# Variants of a minibinder against a Streptomycetaceae N-acetyltransferase

The target was an N-acetyltransferase from Streptomycetaceae, possibly a single domain of the protein.

Target sequence: MLIRDAVVGDGPALARVHFDAWHVGYAGLMPQGLLDATTMERRTVSWQLTLSGERTLRENILVAEVNGTPLGFAHTGPGRDADADGAGELWALNVAPSQWGSGLASTLVRTAHDVLRRGGFDRATLWVLTGNARARRFYERHGWSPDGVAREETIRGFTIPELRYTLDLRLT

Starting binder sequence: DIAYGVDVDLDFSPDQFKSDEPFSAKVRLYFDADNRFKKFEILSASPGAKGRKIRLRDIIYALEF

The predicted pose of the binder on its target:
């Protein structure tokens, strides 16, 4: 297993990881209409655009390879919430369903913590679906805890409830 | 060197454009043979798009959902 920075050619592979993780992992957790609208074509084009652009300062996209195949990614950067106060943020973490329980996600998130720390952040946040017990337990095992903030995000007319988690990067 | 285009129908939220109304556009995205983005073109847009500048980051956001 290798963790590396994303390159522009990774677009289709990251789209496959993102699509599969969403459609398997969010079945029953996100509105079906939202999942149906999120097609492989839209994922692929989105990743190709994202990877073609310049990263914001302290923004990183990490790729986990298994035998040369991208099977996971983590996207980190500066906090985007109004009350971020200079915190970092884990914007996304996804692993192909074939690698669930393999340790790939754990290696990715630990690498993401290191990257956030090296970027100069003392703490970081993330948002997780309120109903996603598996993801919440995963983050808690890796030092994250709820900070008491919740939101309802509206995406394509659907209400998505989320909880904010925080991590003290100085203690990890 | 453009190798192919992809046409996408996008909806843009009022929050992205500080607008009272959403608007939509059909956009063509051009890529080279290595799948690197090169440029985009607005093929058509709803009346709510008048006078608005659609940027690459707006397209990326609209595509994620």
């Amino acid at each position: 297993m290798l963790i590396r920075d994303a390159v522009v050619g990774d677009g289709p592979a990251l789209a496959r990881v993102h699509f599969d993780a969403w459609h398997v992992g969010y079945a029953g957790l996100m509105p079906q209409g939202l999942l149906d609208a999120t097609t492989m074509e839209r994922r692929t084009v989105s990743w190709q655009l994202t990877l073609s652009g310049e990263r914001t300062l302290r923004e990183n996209i990490l790729v986990a390879e298994v035998n040369g195949t991208p099977l996971g990614f983590a996207h980190t950067g500066p906090g985007r919430d109004a009350d971020a106060d200079g915190a970092g943020e884990l914007w996304a973490l996804n692993v192909a369903p074939s690698q669930w329980g393999s340790g790939l996600a754990s290696t990715l998130v630990r690498t993401a913590h290191d990257v956030l720390r090296r970027g100069g952040f003392d703490r970081a946040t993330l948002w997780v679906l309120t109903g996603n017990a598996r993801a919440r337990r995963f983050y808690e095992r890796h030092g994250w805890s709820p900070d008491g903030v919740a939101r309802e995000e509206t995406i394509r007319g659907f209400t998505i409830p989320e909880l904010r988690y925080t991590l003290d990067l100085r203690l990890t | 060197d453009i190798a192919y285009g992809v046409d996408v129908d996008l909806d843009f939220s009022p929050d992205q454009f500080k607008s009272d109304e959403p608007f939509s556009a059909k956009v063509r995205l051009y890529f080279d043979a290595d799948n690197r983005f090169k440029k985009f073109e607005i093929l058509s847009a709803s009346p709510g798009a008048k006078g608005r500048k659609i940027r690459l980051r707006d397209i990326i956001y609209a595509l994620e959902f």

All structures and effects on binding were predicted by computer, and none was measured.

Candidate 1. The binder edits Y4L+L63N were predicted to weaken binding relative to the starting design. Y4, on the binder's first strand, had hydrogen-bonded to target Q48, whereas leucine, with no polar group, found no lasting partner. Binder L63, in the helix, had rested against target R42, V45 and S46. Asparagine stayed against V45 and formed hydrogen bonds with target R42 and R156, but binder V6 and L56 lost their hold on target V45 and L49, respectively. The new polar contacts may not have repaid the lost nonpolar packing, although neither edit was tested alone.

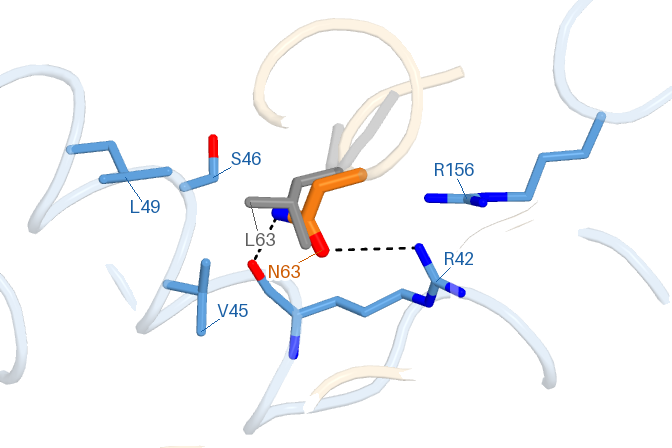
Binder edit L63N beside target R42, V45, S46, L49 and R156, with the old side chain gray, the new one orange and target residues blue. The close-ups each come from a single predicted structure, whose polar contacts are dashed; the description keeps to bonds found in a majority of the models.

Candidate 2. S19I had a positive predicted effect compared with the starting design. Neither serine nor isoleucine at this binder loop position made steady contact with the target. Elsewhere, binder D15 settled against target T154, and binder F65 reached target L34. The benefit was therefore probably indirect, perhaps through a change in how the loop sat. S19I was carried forward.

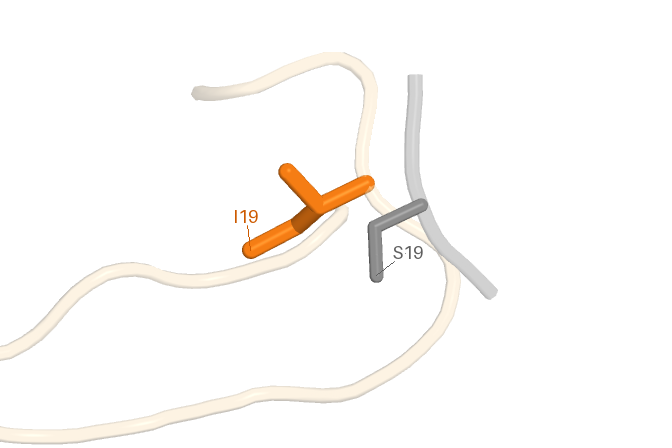
Binder edit S19I, with no target residue near enough to be drawn.

Candidate 3. D15H was computed to be unfavorable against the best design so far. In this binder loop, histidine kept the aspartate's contact with target T154 and added packing and a hydrogen bond with target E153. Binder E64 also gained a backbone hydrogen bond to target R43, but binder L63 came away from target V45. That hydrophobic loss may have outweighed the gains, and D15 was retained.

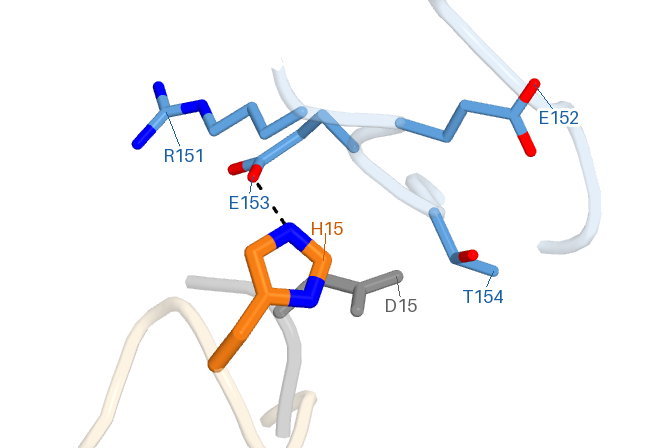
Binder edit D15H near target R151, E152, E153 and T154, with the old binder overlaid on the new pose.

Candidate 4. With F31H, the binder was predicted to bind more weakly than the best design so far. F31, on its second strand, had lain against Q48 and L49 of a target helix, and histidine only grazed them. A smaller, more polar ring was presumably a poorer cover for the leucine. A new backbone hydrogen bond from binder L63 to target R42 did not make up the difference.

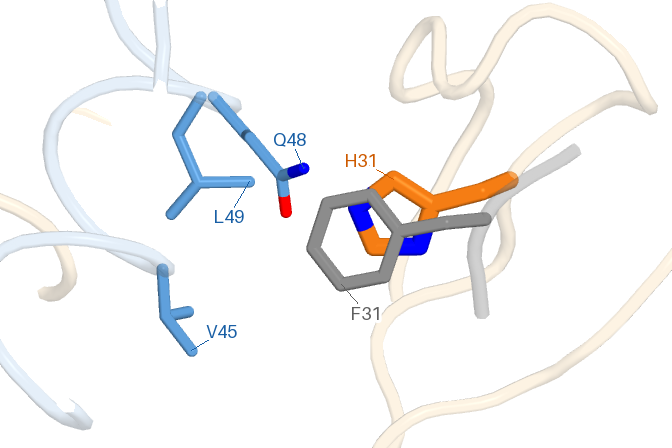
Binder edit F31H with target V45, Q48 and L49.

Candidate 5. For F31D, the predicted effect was strongly negative. No reliable placement on the target emerged, so the aspartate's contacts could not be read. Together with F31H, the result suggested that the surface at target Q48 and L49 preferred a large nonpolar partner, and that a short, charged side chain suited it even less than a polar ring. F31 stayed.

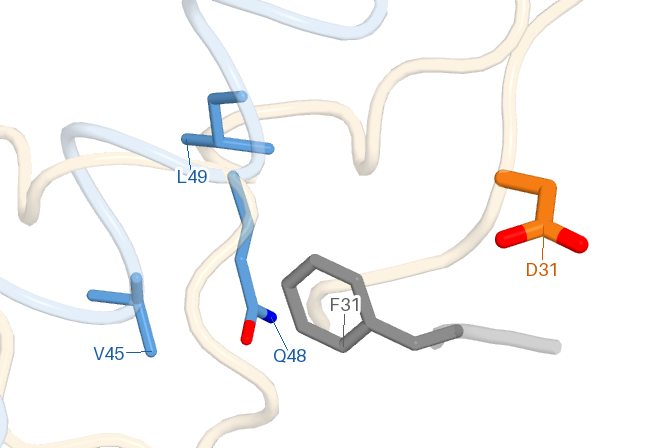
Binder edit F31D near target V45, Q48 and L49, with the variant superimposed on the earlier design's pose.

Candidate 6. R36Y left predicted binding about level with the best design so far. The arginine in this binder loop had leaned on target V8, and tyrosine did the same while also reaching target S52. Either side chain seemed able to supply a nonpolar surface for the valine. The added contact brought no clear gain, and the edit was not kept.

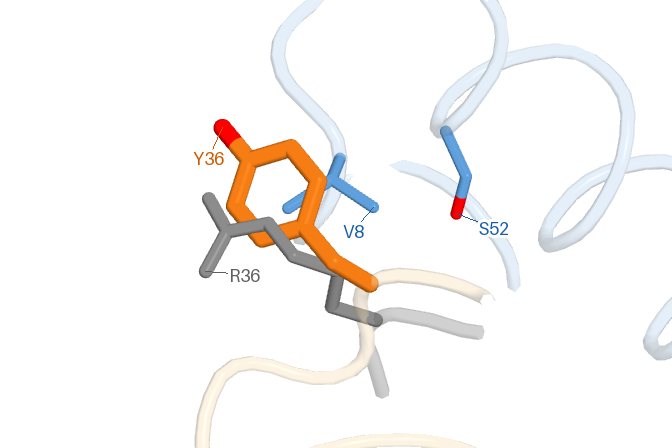
Binder edit R36Y with target V8 and S52.

Candidate 7. L29V+N35G+F37I was computed to be unfavorable. On the binder's second strand, V29 only brushed target L49, which the longer leucine had pressed against. In the following loop, glycine gave up the packing of N35 against target Q48, while I37 preserved the contact with target L49 and the backbone hydrogen bond to target S52. Farther away, binder F65 left target L34 and swapped its backbone hydrogen bond from target R156 to T38. Thinner coverage of Q48 and L49 was a plausible cause, but it could not be assigned to one edit. The set was dropped.

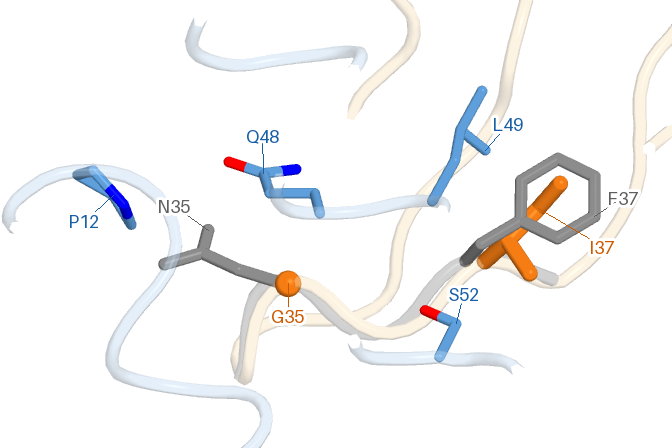
Binder edits F37I and N35G with target P12, Q48, L49 and S52.

Candidate 8. The predicted effect of I59F was roughly neutral. This position in the binder helix only skimmed target L49 with either side chain, so the larger ring added no real packing. Binder L29 lost contact with target L49, and binder F65 with target L34, at no evident cost. The best design so far kept I59.

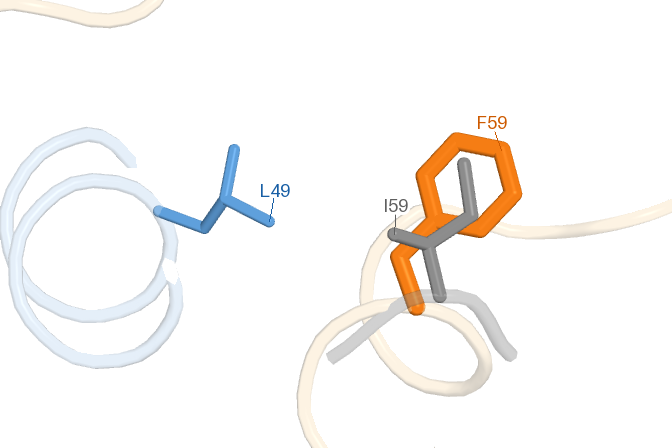
Binder edit I59F beside target L49.

Candidate 9. The variant L10M+N35S+F65D was predicted to bind much more weakly than the best design so far. Binder L10, on the first strand, had lightly touched target R42, and methionine held no steady contact. S35 met target Q48 as asparagine had. At the binder's C-terminus, F65 had nestled among target W22, L34 and I155, with a backbone hydrogen bond to target R156. Aspartate stayed by W22 but left L34 and I155, forming salt bridges with target R43 and R156. Placing a charge beside a hydrophobic patch may have cost more than the salt bridges returned, though the other edits could have shared in the decline.

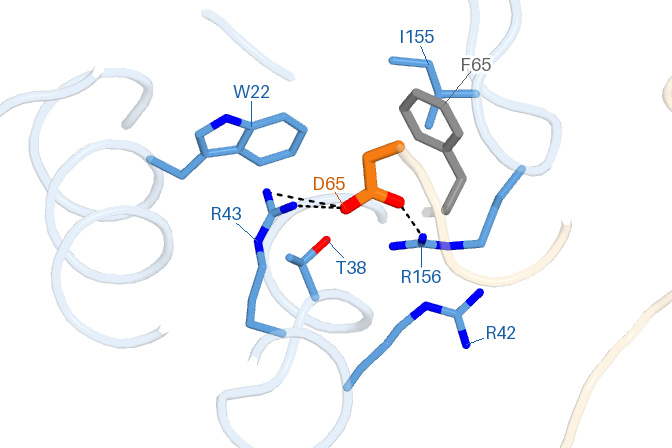
Binder edit F65D among target W22, T38, R42, R43, I155 and R156, with the old binder overlaid on the new pose.

Candidate 10. Y4H+P22A+L29V was computed to be favorable. Binder H4 lost the tyrosine's hydrogen bond to target Q48, and binder loop position 22 had no lasting target contact before or after. Binder V29 sat against both target V45 and L49, where leucine had met only L49. Valine suits a strand and may have fitted this hydrophobic face well, but it had hardly reached L49 in candidate 7, so its fit seemed to depend on its surroundings. No single edit could be credited, and all three joined S19I in the best design so far.

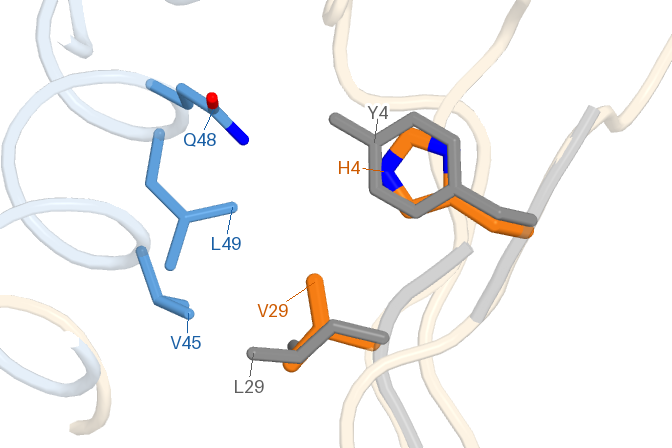
Binder edits L29V and Y4H with target V45, Q48 and L49.

Candidate 11. D34N+F37Y+F65Q made little difference to predicted binding. Binder loop residue N34 came just within reach of target V8, and Y37 reproduced the phenylalanine's contacts with target L49 and S52. Binder Q65 kept the backbone hydrogen bond to target R156 but lost the packing with W22, L34 and I155, while binder D15 left target T154. The contacts did not explain why these losses were tolerated. Unless the other edits compensated, an aromatic ring at position 65 was not essential. None of these edits was kept.

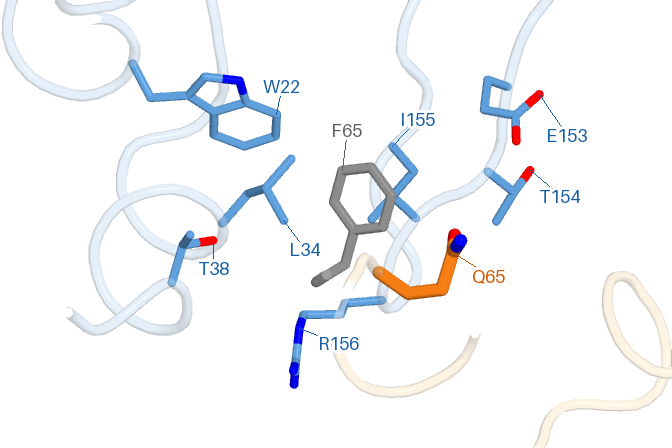
Binder edit F65Q with target W22, L34, T38 and E153 through R156.

Candidate 12. D15N+I19S had a negative predicted effect relative to the best design so far. Binder N15 lacked the aspartate's contact with target T154, and binder F65 lost its backbone hydrogen bond to target R156. Position 19 again made no steady contact. Since I19S undid the edit of candidate 2, the result agreed with an indirect role for isoleucine, although D15N may also have contributed.

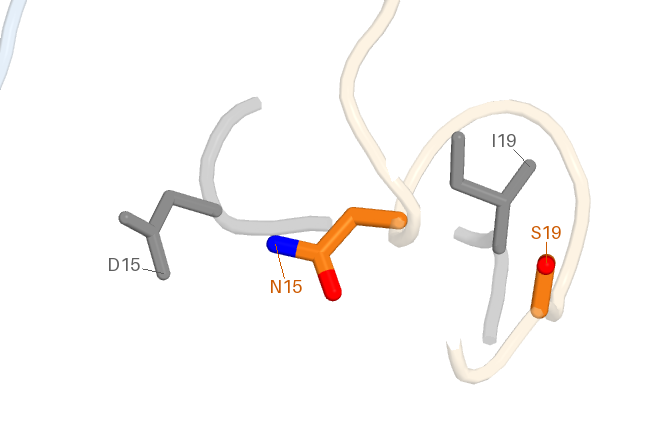
Binder edits D15N and I19S, with the old binder overlaid on the new pose and no target residue close enough to show.

Candidate 13. L10M alone was predicted to weaken binding. The only contact to change was the faint one between binder L10 and target R42, which disappeared. That seemed too little to explain the outcome, and an effect on the binder's own strand packing was possible. The result also suggested that F65D had not been solely responsible in candidate 9. L10 was retained.

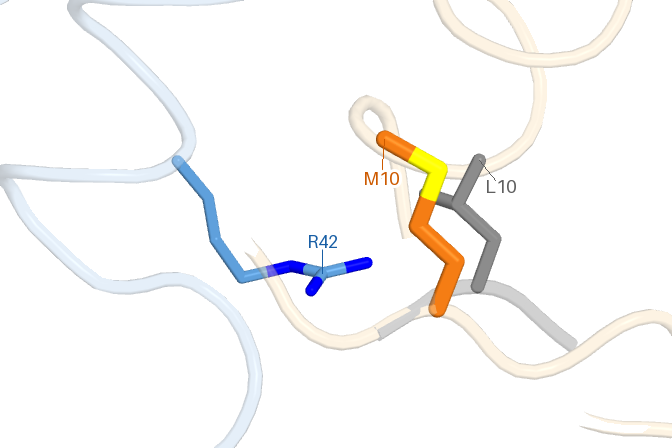
Binder edit L10M beside target R42.

Candidate 14. The combination V6H+Q16W+N35F was computed to be unfavorable. On the binder's first strand, H6 stayed against target V45 and exchanged the valine's packing with target E41 for a hydrogen bond. In the loops, binder W16 only grazed target I155, where glutamine had fitted closely, and neighboring D15 lost target T154. Binder F35 kept the contact with target Q48 and added a backbone hydrogen bond to target S52. The bulky tryptophan may have unsettled its loop, but the edits were not separated, and all were dropped.

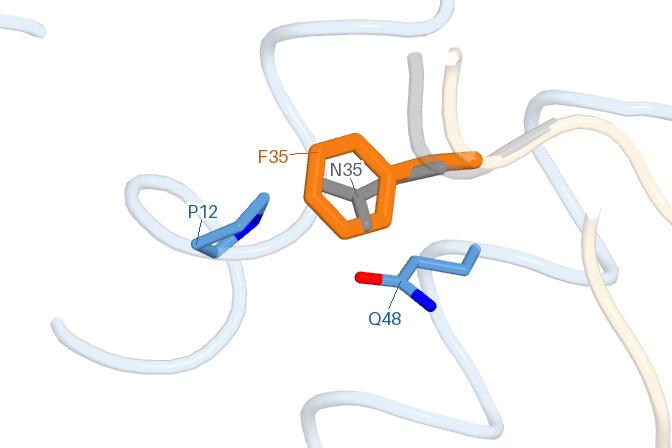
Binder edit N35F with target P12 and Q48.

Candidate 15. With D15R+Q16E+R36M, binding was predicted to be weaker than for the best design so far. Binder R15 did not hold the contact with target T154, and E16 retained only a light touch on T154 and I155. Binder M36 still met target V8 and also reached S52, while binder F65 lost target W22. As in candidates 12 and 14, the decline accompanied a loosening from the target strand at T154, though candidate 11 had tolerated losing that contact.

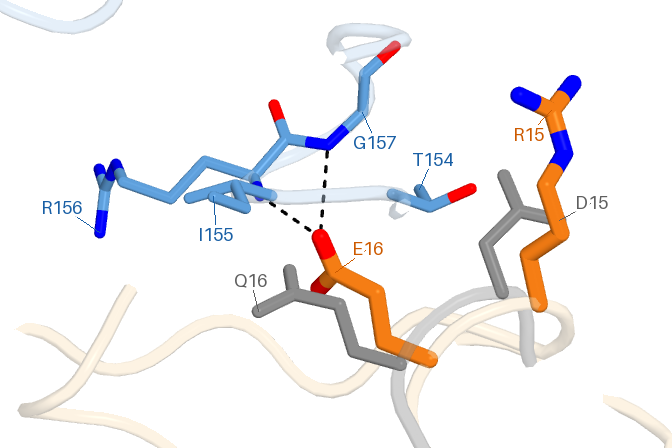
Binder edits Q16E and D15R with target T154, I155, R156 and G157.

Candidate 16. The variant H4Y+N35L was predicted to bind more tightly than the best design so far. Tyrosine at binder position 4 restored the hydrogen bond to target Q48. Binder L35 lay against Q48, as asparagine had, and extended to target P12, whose nonpolar ring is a natural partner for leucine. Either change, or both, could have supplied the gain, and both were kept.

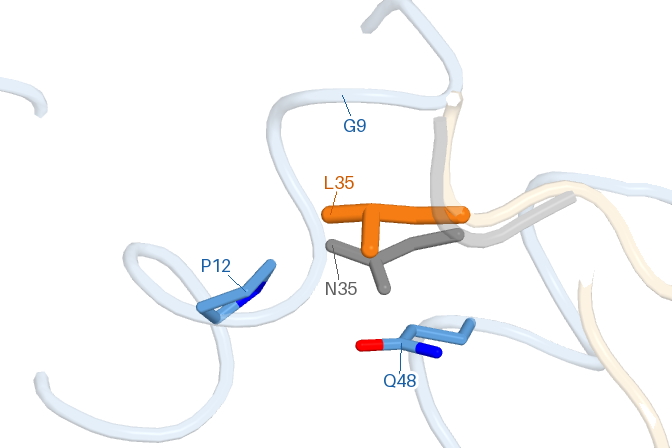
Binder edit N35L with target G9, P12 and Q48.

Candidate 16 was the best design overall. It differed from the start by S19I+P22A+L29V+N35L and was predicted to bind much more tightly, with a confidently modelled interface.

Final binder sequence: DIAYGVDVDLDFSPDQFKIDEAFSAKVRVYFDADLRFKKFEILSASPGAKGRKIRLRDIIYALEF

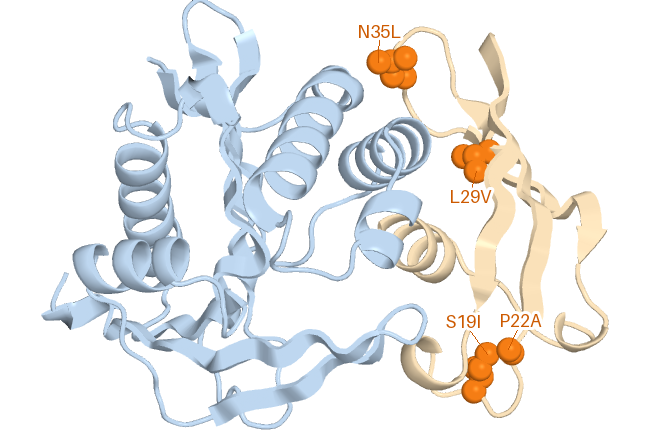
The whole final complex, with the target pale blue, the binder pale orange and the side chains that differ from the start as orange spheres.

Overall, the predictions favored a binder that covered the target helix around V45, Q48 and L49 with nonpolar side chains. Binder F31 had the clearest support, since a polar ring there was unfavorable and an acid far more so. V6, V29, F37, L56, I60 and L63 completed that face. At its rim, the favored design paired a hydrogen-bonding Y4 with a hydrophobic L35 beside target Q48 and P12. Backbone hydrogen bonds tied binder D9 and A62 to target R42, and binder F37 to target S52.

Around target T154, I155 and R156, the predictions favored keeping binder D15 and Q16, while binder D11 supplied a salt bridge to R156 that no edit tested. Binder F65 covered target W22, L34 and I155, though neutral glutamine was tolerated there in one combination. Binder L10 and I19 were preferred despite little or no direct contact, and aromatic replacements at 36 and 59 brought no clear benefit. The predictions argued against polar or charged residues at 31, methionine at 10 and histidine at 15, and less certainly against asparagine at 63 and aspartate at 65. New hydrogen bonds or salt bridges that came at the expense of hydrophobic packing generally went with weaker predicted binding.